Biochemist: What surface of the target does this nanobody cover?

Structural biologist: The target is a bacterial Lcl C-terminal domain-containing protein, and the modelled site spans a charged helical patch and nearby loops rich in aromatic side chains. Every structure and outcome here is computed, not measured.

Biochemist: The target sequence is: MKEANRQLNEQIEGEWRLPSRKELESLVCSHCEGVKINQKLFPDTPAQPFWTSQKNWWSPKFIWSVNFFTGHSYGRFVPEKKLFVRFLRDR

The starting nanobody, numbered sequentially rather than by an antibody scheme, is: QVQLVESGGGSVQAGGSLRLSCAASGSISSYNIKAWFRQAPGKGREGVAVIYRGPNYFDAVKGRFTISQDNAKNTLYLQMNSLKPEDTAMYYCAAGNSDVDHWLDIGPDEIDYWGQGTQVTVSS

Modelled complex:
Amino acid sequence: MKEANRQLNEQIEGEWRLPSRKELESLVCSHCEGVKINQKLFPDTPAQPFWTSQKNWWSPKFIWSVNFFTGHSYGRFVPEKKLFVRFLRDR
Amino acid sequence: QVQLVESGGGSVQAGGSLRLSCAASGSISSYNIKAWFRQAPGKGREGVAVIYRGPNYFDAVKGRFTISQDNAKNTLYLQMNSLKPEDTAMYYCAAGNSDVDHWLDIGPDEIDYWGQGTQVTVSS
């Protein structure tokens, strides 16, 4: 996770970062067919879990993710698991 | 609306004990999540202990801290034993009503009310 943020910031102008749990959850479209995201705004989003920057409050070895197949968040994956990432840019 | 007020914080030497209290203005038994959180200077807020389908603890405090509640007094407690300098933080009482699959899933969205906090300082 930290390496991905560093590599992105070196390649693209602006402060790119992993979204918080809340930010990534805000992209969920529970009523969308197929992928649980507005595909007009976010085309080609895989229906897969995506990393957030949020450590689990009770067991910080775990990191939260949002699964766009289900539209649900999950807080018990270890950071060594290979999930997708979507970066946000601060203004 | 429920107000949560913490008390019992203070300064103590390493190895010492403190008992935190959280008085609720309403019925504490009406919430299925009752918790203590803490935040040290320059660090993020972390969970300490929660009552959700039984007591559960942050790994670093397990065996040293005990969470409990007294429904007659509408009070949540945190008994802190064998205190270490690493336990120095502002301690917050929290309560909520939410259904989650596991107590580890309790996050900001599951907490409805926060106390103002009580400072705990553990010197070496």
């Amino acid at each position: 996770m930290k390496e991905a943020n560093r590599q992105l910031n070196e390649q693209i102008e602006g402060e790119w970062r992993l979204p918080s749990r809340k930010e990534l959850e805000s992209l969920v479209c529970s009523h969308c067919e197929g992928v649980k995201i507005n595909q007009k705004l976010f085309p080609d989003t895989p229906a897969q879990p995506f990393w957030t920057s949020q450590k689990n409050w009770w067991s910080p070895k775990f990191i939260w993710s949002v699964n766009f197949f289900t539209g649900h968040s999950y807080g018990r994956f270890v950071p060594e698991k290979k999930l997708f990432v979507r970066f946000l840019r601060d203004r | 609306q429920v107000q949560l007020v913490e008390s019992g914080g203070g300064s103590v030497q390493a190895g010492g004990s403190l008992r935190l209290s959280c008085a609720a203005s309403g019925s504490i038994s009406s919430y299925n999540i009752k918790a203590w959180f803490r935040q040290a200077p320059g660090k993020g807020r972390e969970g300490v202990a929660v009552i959700y389908r039984g007591p559960n603890y942050f790994d670093a405090v397990k065996g040293r801290f005990t969470i409990s509640q007294d429904n007659a007094k509408n009070t949540l407690y945190l008994q802190m034993n064998s205190l270490k300098p690493e336990d120095t933080a502002m301690y917050y009482c929290a309560a909520g009503n939410s259904d989650v699959d596991h107590w580890l899933d309790i996050g900001p969205d599951e907490i409805d009310y926060w106390g103002q906090g009580t400072q705990v300082t553990v010197s070496s």

In the first round, is the binder mutation Gly107Asp, in CDR3, predicted to be an improvement?

Structural biologist: No, the prediction is a step backward. Neither the start nor this variant settles into a reliable pose, so contacts cannot say why. The start remains the current lead, the design each new mutation is made on and compared with.

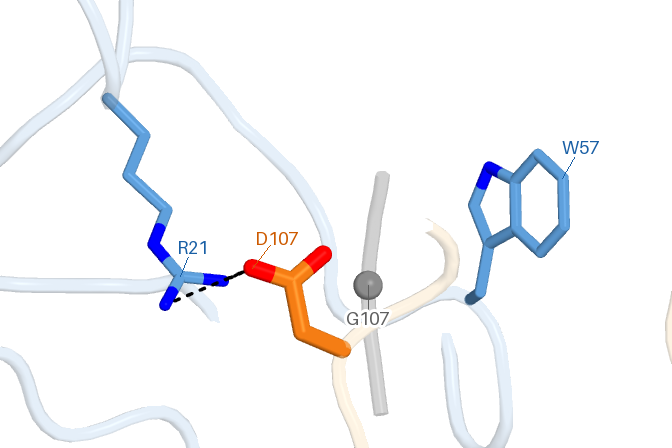
Gly107Asp with target Arg21 and Trp57; close-ups show the old side chain in gray, the new one in orange and target residues in blue. Dashes in these pictures mark polar contacts in a single prediction; only those that persist from model to model count as bonds in the text.

Biochemist: Does Asp105Tyr, also in CDR3, make the binder stickier?

Structural biologist: No, it is predicted to be about equally sticky, and is not kept. A small acid becomes a large aromatic, but the binder's placement stays uncertain.

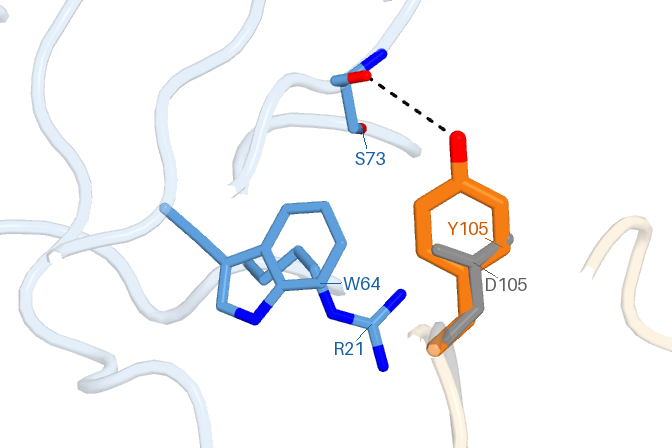
Asp105Tyr with target Arg21, Trp64 and Ser73, the old binder laid onto the new pose.

Biochemist: Does Asp105Pro tend to improve or spoil binding?

Structural biologist: It tends to spoil predicted binding. Proline restricts the backbone and removes its hydrogen-bond donor, which the loop may tolerate poorly, though there is no dependable pose to check.

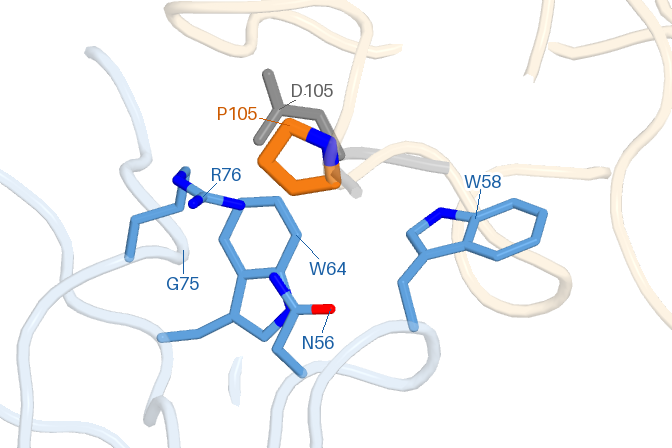
Asp105Pro with target Asn56, Trp58, Trp64 and Arg76.

Biochemist: Does Gly107Val weaken or strengthen the association?

Structural biologist: It weakens it in the model, with the pose still unresolved. Both aspartate and valine fare worse than glycine, so perhaps this position needs its flexibility or small size.

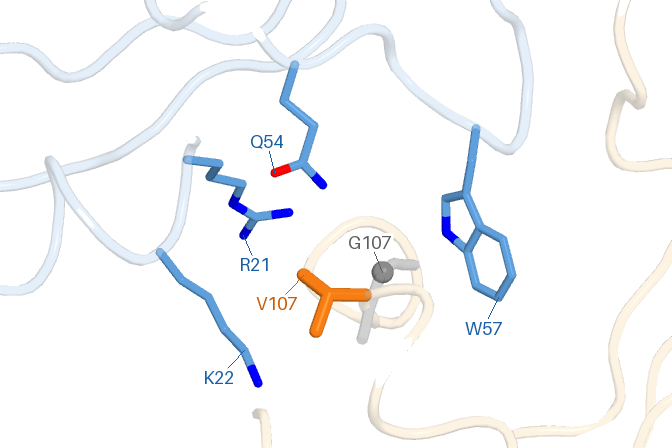
Gly107Val with target Arg21, Lys22, Gln54 and Trp57.

Biochemist: Characterise the outcome of Val50Tyr in CDR2 together with Leu104Ile, Ile106Pro and Gly107Arg in CDR3.

Structural biologist: Predicted binding is impaired. Losing Gly107 again fits the earlier results, but with simultaneous mutations and no trustworthy pose, none can be singled out.

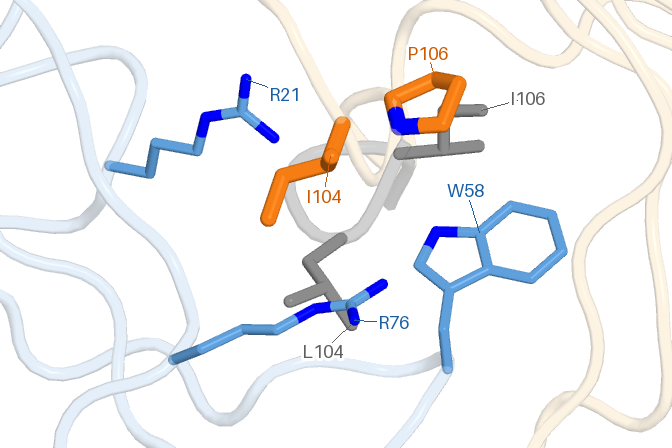
Leu104Ile and Ile106Pro with target Arg21, Trp58 and Arg76, the old binder laid onto the new pose.

Biochemist: Is Leu104Thr an improvement on the current lead?

Structural biologist: No, the prediction is roughly equal. A pose does emerge: Thr104 rests against target Trp58, hydrogen-bonds to target Arg76, and uses its backbone to bond to target Asn56. That brings no clear advantage, so leucine stays.

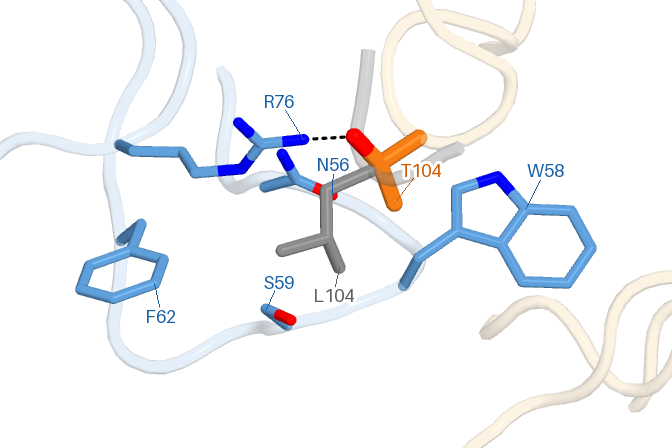
Leu104Thr with target Asn56, Trp58, Phe62 and Arg76.

Biochemist: Does Ile106Glu make it stickier?

Structural biologist: No, less sticky by prediction. Putting a charge in place of this hydrophobic CDR3 side chain may cost a nonpolar contact, but neither version is placed well enough to tell.

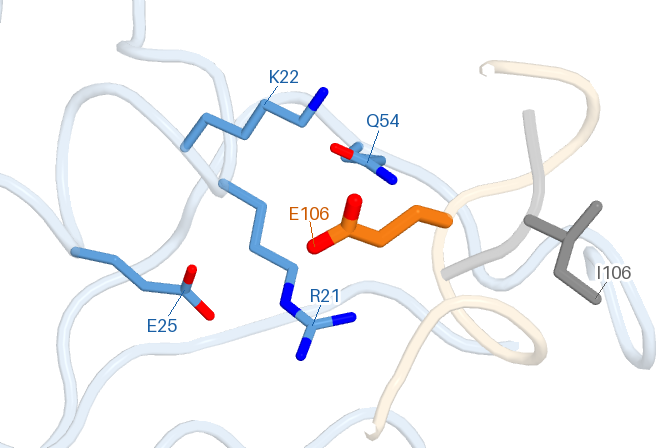
Ile106Glu with target Arg21, Lys22, Glu25 and Gln54, the old binder laid onto the new pose.

Biochemist: Does Asp105Ser improve or spoil binding?

Structural biologist: It is expected to spoil it. No clear pose explains this, and lost charge alone cannot, since neutral tyrosine is tolerated here. The start is still the current lead.

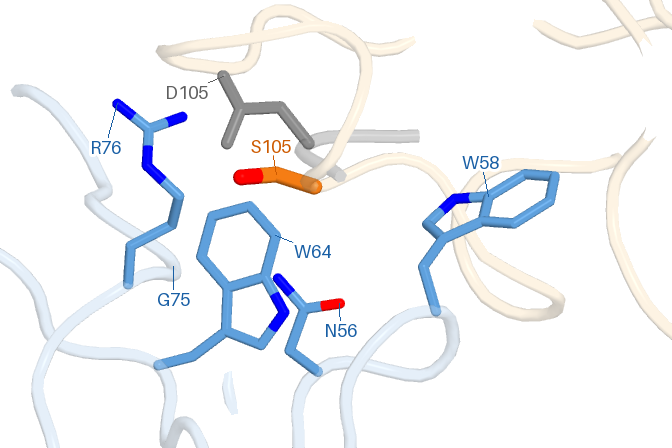
Asp105Ser with target Asn56, Trp58, Trp64 and Arg76.

Biochemist: Does Pro108Tyr, further along CDR3, weaken or strengthen the association?

Structural biologist: It strengthens the predicted association and becomes the current lead. The binder now has a defined pose, with Tyr108 lying against target Lys22 and Trp57. A broad ring suits both lysine's hydrocarbon stem and tryptophan's flat face, which plausibly anchors the loop.

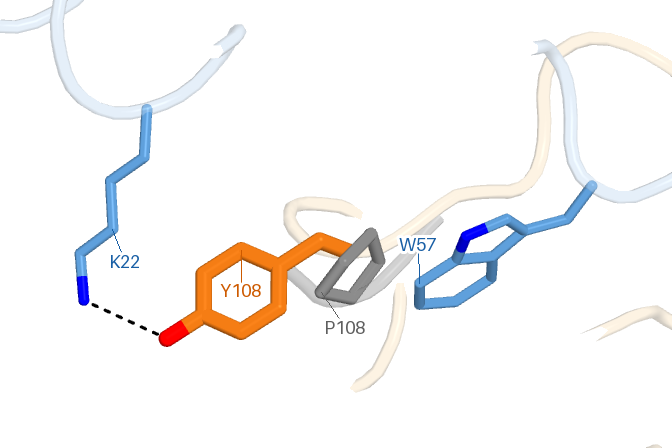
Pro108Tyr with target Lys22 and Trp57.

Biochemist: What is the outcome of His102Gln in CDR3?

Structural biologist: Modelled binding is unchanged, so histidine stays. Both side chains lean on target Arg76, suggesting that this contact does not need a ring.

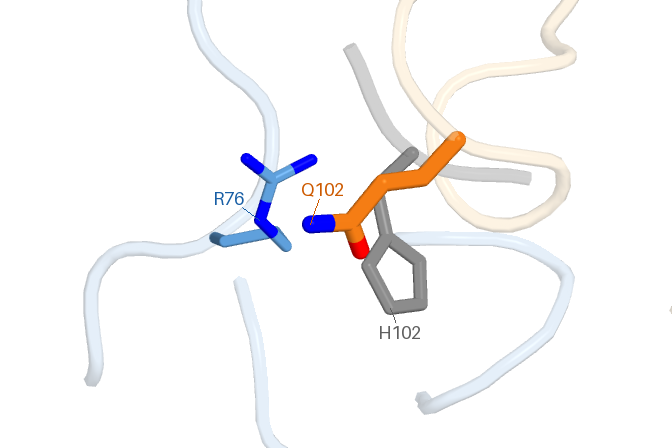
His102Gln with target Arg76.

Biochemist: Do His102Lys, Leu104Ile, Ile106Val and Tyr108Pro together improve on the current lead?

Structural biologist: No, they are a predicted step backward. Pro108 keeps target Trp57 but loses Lys22, and Lys102 only grazes target Arg76, a like charge. Binder positions 104 and 106 keep their contacts, while Asp105 gains one with target Trp64. Undoing the helpful tyrosine is a likely cause, but this round cannot isolate it.

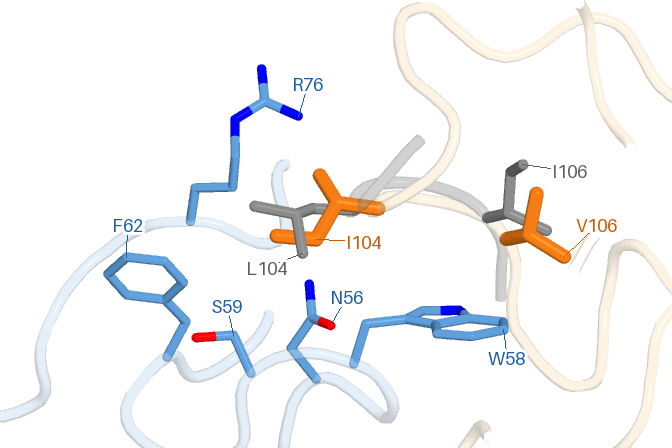
Leu104Ile and Ile106Val with target Asn56, Trp58, Phe62 and Arg76.

Biochemist: Does Leu104Ile alone make it stickier?

Structural biologist: Yes, it is predicted to be stickier, and is carried forward. Like leucine, Ile104 makes a backbone hydrogen bond to target Asn56 and packs against Trp58 and Arg76, but it also reaches target Phe62. Its different branching may fit this aromatic surface better, a benefit hidden in the earlier combinations.

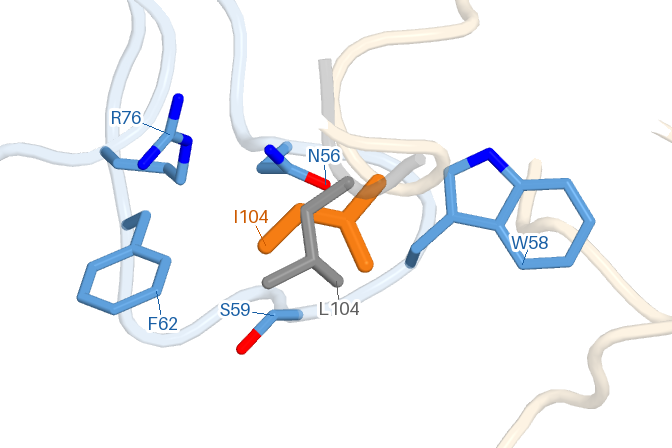
Leu104Ile with target Asn56, Trp58, Phe62 and Arg76.

Biochemist: Does Asp109Asn in CDR3 improve or spoil binding?

Structural biologist: It seems to do neither in the model, and is set aside. Asp109 forms a salt bridge with target Arg21 but sits near the like charge of target Glu25. Asparagine gives up the bridge and hydrogen-bonds to Glu25, while binder Tyr108 gains contact with target Arg21 and a hydrogen bond to the Lys22 backbone. The gains and loss may cancel.

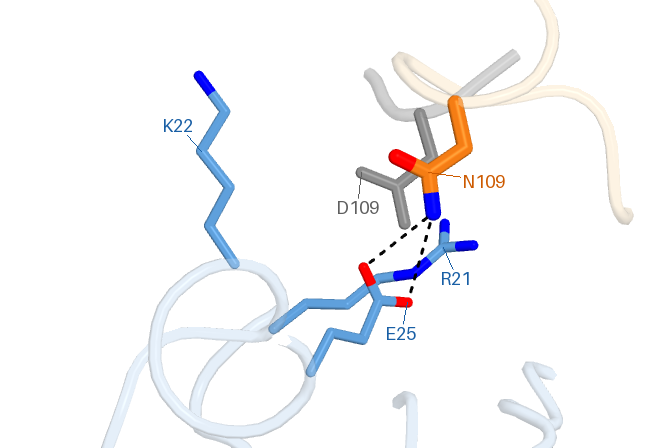
Asp109Asn with target Arg21, Lys22 and Glu25.

Biochemist: Does Asp112Asn, near the end of CDR3, weaken or strengthen the association?

Structural biologist: It weakens the computed association, so aspartate stays. Neither residue touches the target consistently, leaving the result unexplained by contacts; the acid might support the loop's shape.

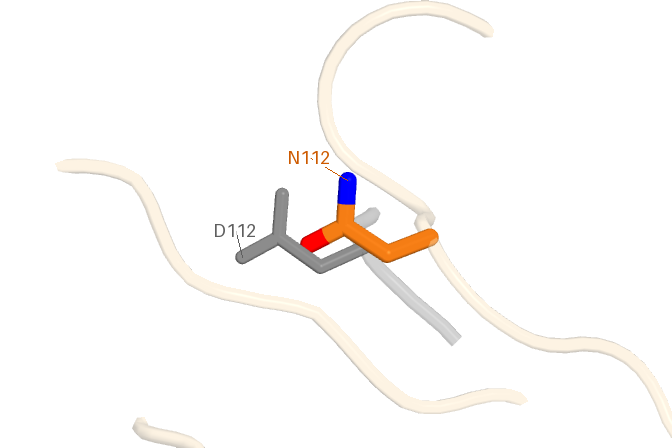
Asp112Asn, with no target residue close enough to be drawn.

Biochemist: Characterise Phe58Val in CDR2 combined with Asp99Asn, Asp109Ser and Glu110Asp in CDR3.

Structural biologist: Predicted binding improves, and all four enter the current lead. Binder Val58 lies against target Trp58 as the phenylalanine did, and position 99 has no lasting contact either way. Positions 109 and 110 both give up salt bridges to target Arg21, with Ser109 just brushing it, but the acid beside target Glu25 is gone.

Meanwhile, binder Tyr108 gains packing against target Arg21 and a hydrogen bond to Glu25. Binder Ile106 now packs against target Trp58, although binder Arg45 leaves target Trp57. Better seating of the loop may outweigh the lost bridges, but no single mutation can take the credit.

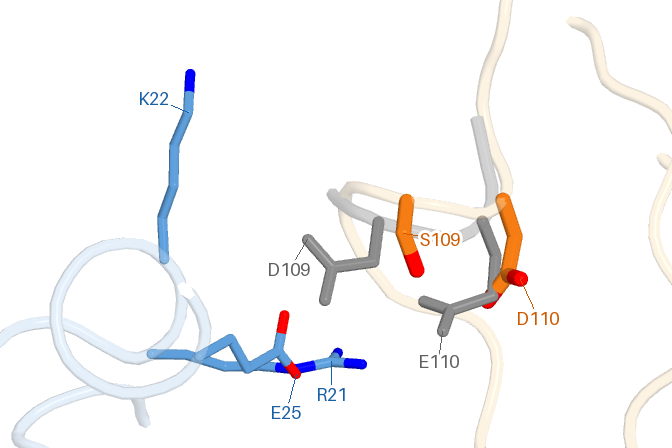
Asp109Ser and Glu110Asp with target Arg21, Lys22 and Glu25.

Biochemist: Is Asp101Glu in CDR3 an improvement?

Structural biologist: No, it is predicted to be roughly equal, and is not kept. The longer acid turns a glancing contact with target Arg76 into a salt bridge. That may add little because binder Asp105 already pairs with this arginine.

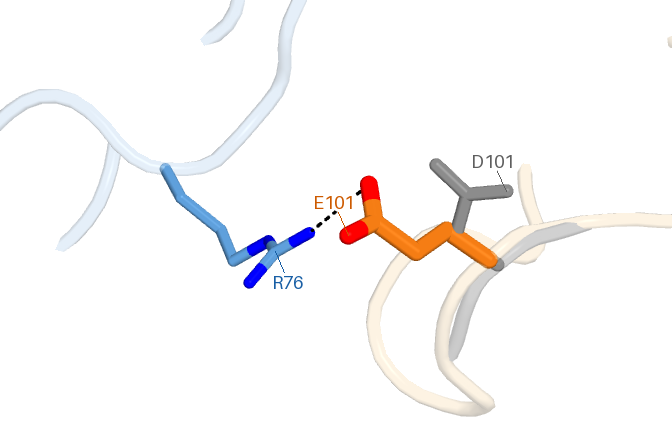
Asp101Glu with target Arg76.

Biochemist: Does Trp103Asn in CDR3 make it stickier?

Structural biologist: No, far less sticky by prediction. Binder Trp103 packs against target Trp58, and with asparagine there the pose is no longer reliable. A small polar group presumably cannot replace that broad nonpolar surface, which may also brace the loop.

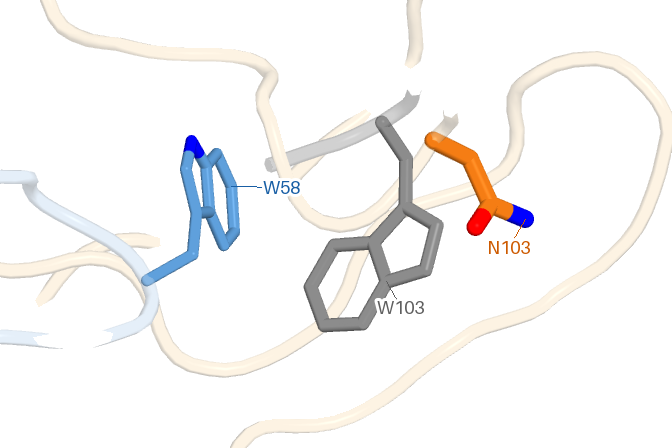
Trp103Asn with target Trp58, the variant laid onto the earlier design's pose.

Biochemist: Does Tyr108Trp improve or spoil binding?

Structural biologist: It spoils predicted binding badly. Tryptophan still meets target Arg21, Lys22 and Trp57, but loses both the packing and the hydrogen bond with Glu25. The site seems to favor tyrosine's shape and hydroxyl over a bigger ring, so tyrosine stays.

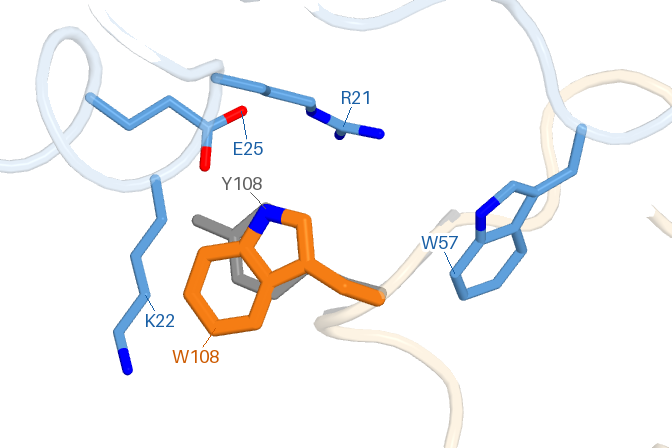
Tyr108Trp with target Arg21, Lys22, Glu25 and Trp57.

Biochemist: Do Val50Thr, Trp103Tyr, Asp105Asn and Tyr108Phe together weaken or strengthen the association?

Structural biologist: They weaken it greatly in the model. Phe108, lacking the hydroxyl, keeps target Lys22 and Trp57 but loses Arg21 and Glu25. Asn105 trades the salt bridge with target Arg76 for contact with Trp64. Thr50 and Tyr103 still meet target Trp58, the latter adding a backbone hydrogen bond, but binder Ile104 loses its contact there. Any of these changes could contribute.

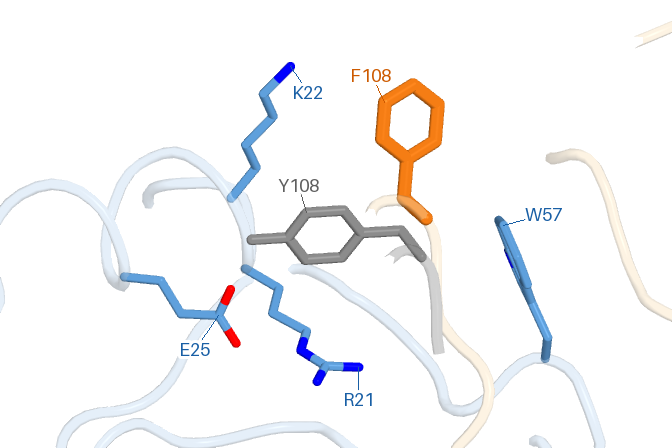
Tyr108Phe with target Arg21, Lys22, Glu25 and Trp57.

Biochemist: Which design is best overall?

Structural biologist: The one carrying Phe58Val, Asp99Asn, Leu104Ile, Pro108Tyr, Asp109Ser and Glu110Asp. It is predicted to bind far better than the start, with moderate confidence in the interface.

Its sequence is: QVQLVESGGGSVQAGGSLRLSCAASGSISSYNIKAWFRQAPGKGREGVAVIYRGPNYVDAVKGRFTISQDNAKNTLYLQMNSLKPEDTAMYYCAAGNSNVDHWIDIGYSDIDYWGQGTQVTVSS

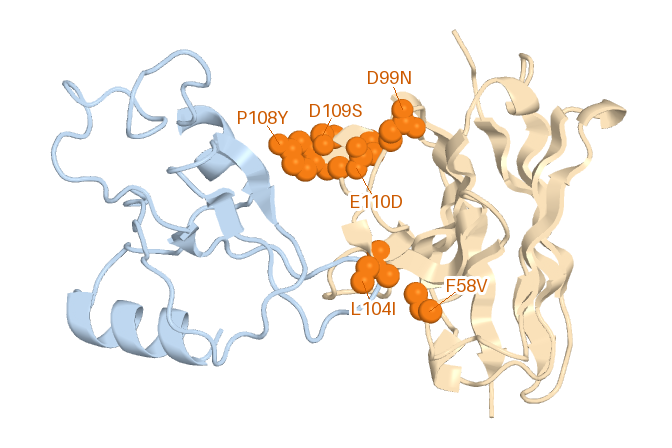
The whole final complex, with the target pale blue, the binder pale orange and side chains that differ from the start as orange spheres.

Biochemist: So what does this target want from a binder?

Structural biologist: The predictions favor hydrophobic cover for its loop tryptophans. Target Trp57 is met by binder Tyr108 and Ile111 and by framework Phe37 and Trp114, with a backbone hydrogen bond from Gly47. Target Trp58 is surrounded by binder Phe37, Val50, Val58, Trp103, Ile104 and Ile106. Position 103 seems to need a large aromatic, and 104 does best with isoleucine. The backbones of binder 104 and 106 hydrogen-bond to target Asn56 and Trp58 respectively.

At the helical patch, the models favor tyrosine at binder 108, spanning target Arg21, Lys22 and Glu25 and hydrogen-bonding to the glutamate. Binder Asp105 supplies an acid for target Arg76, but a second acid there brings no clear gain, and salt bridges to target Arg21 appear dispensable.

The predictions argue against a small polar residue at binder 103, tryptophan at 108 and neutralising Asp112. More tentatively, since those poses are uncertain, they disfavor replacing Gly107, an acid at 106, and proline or serine at 105.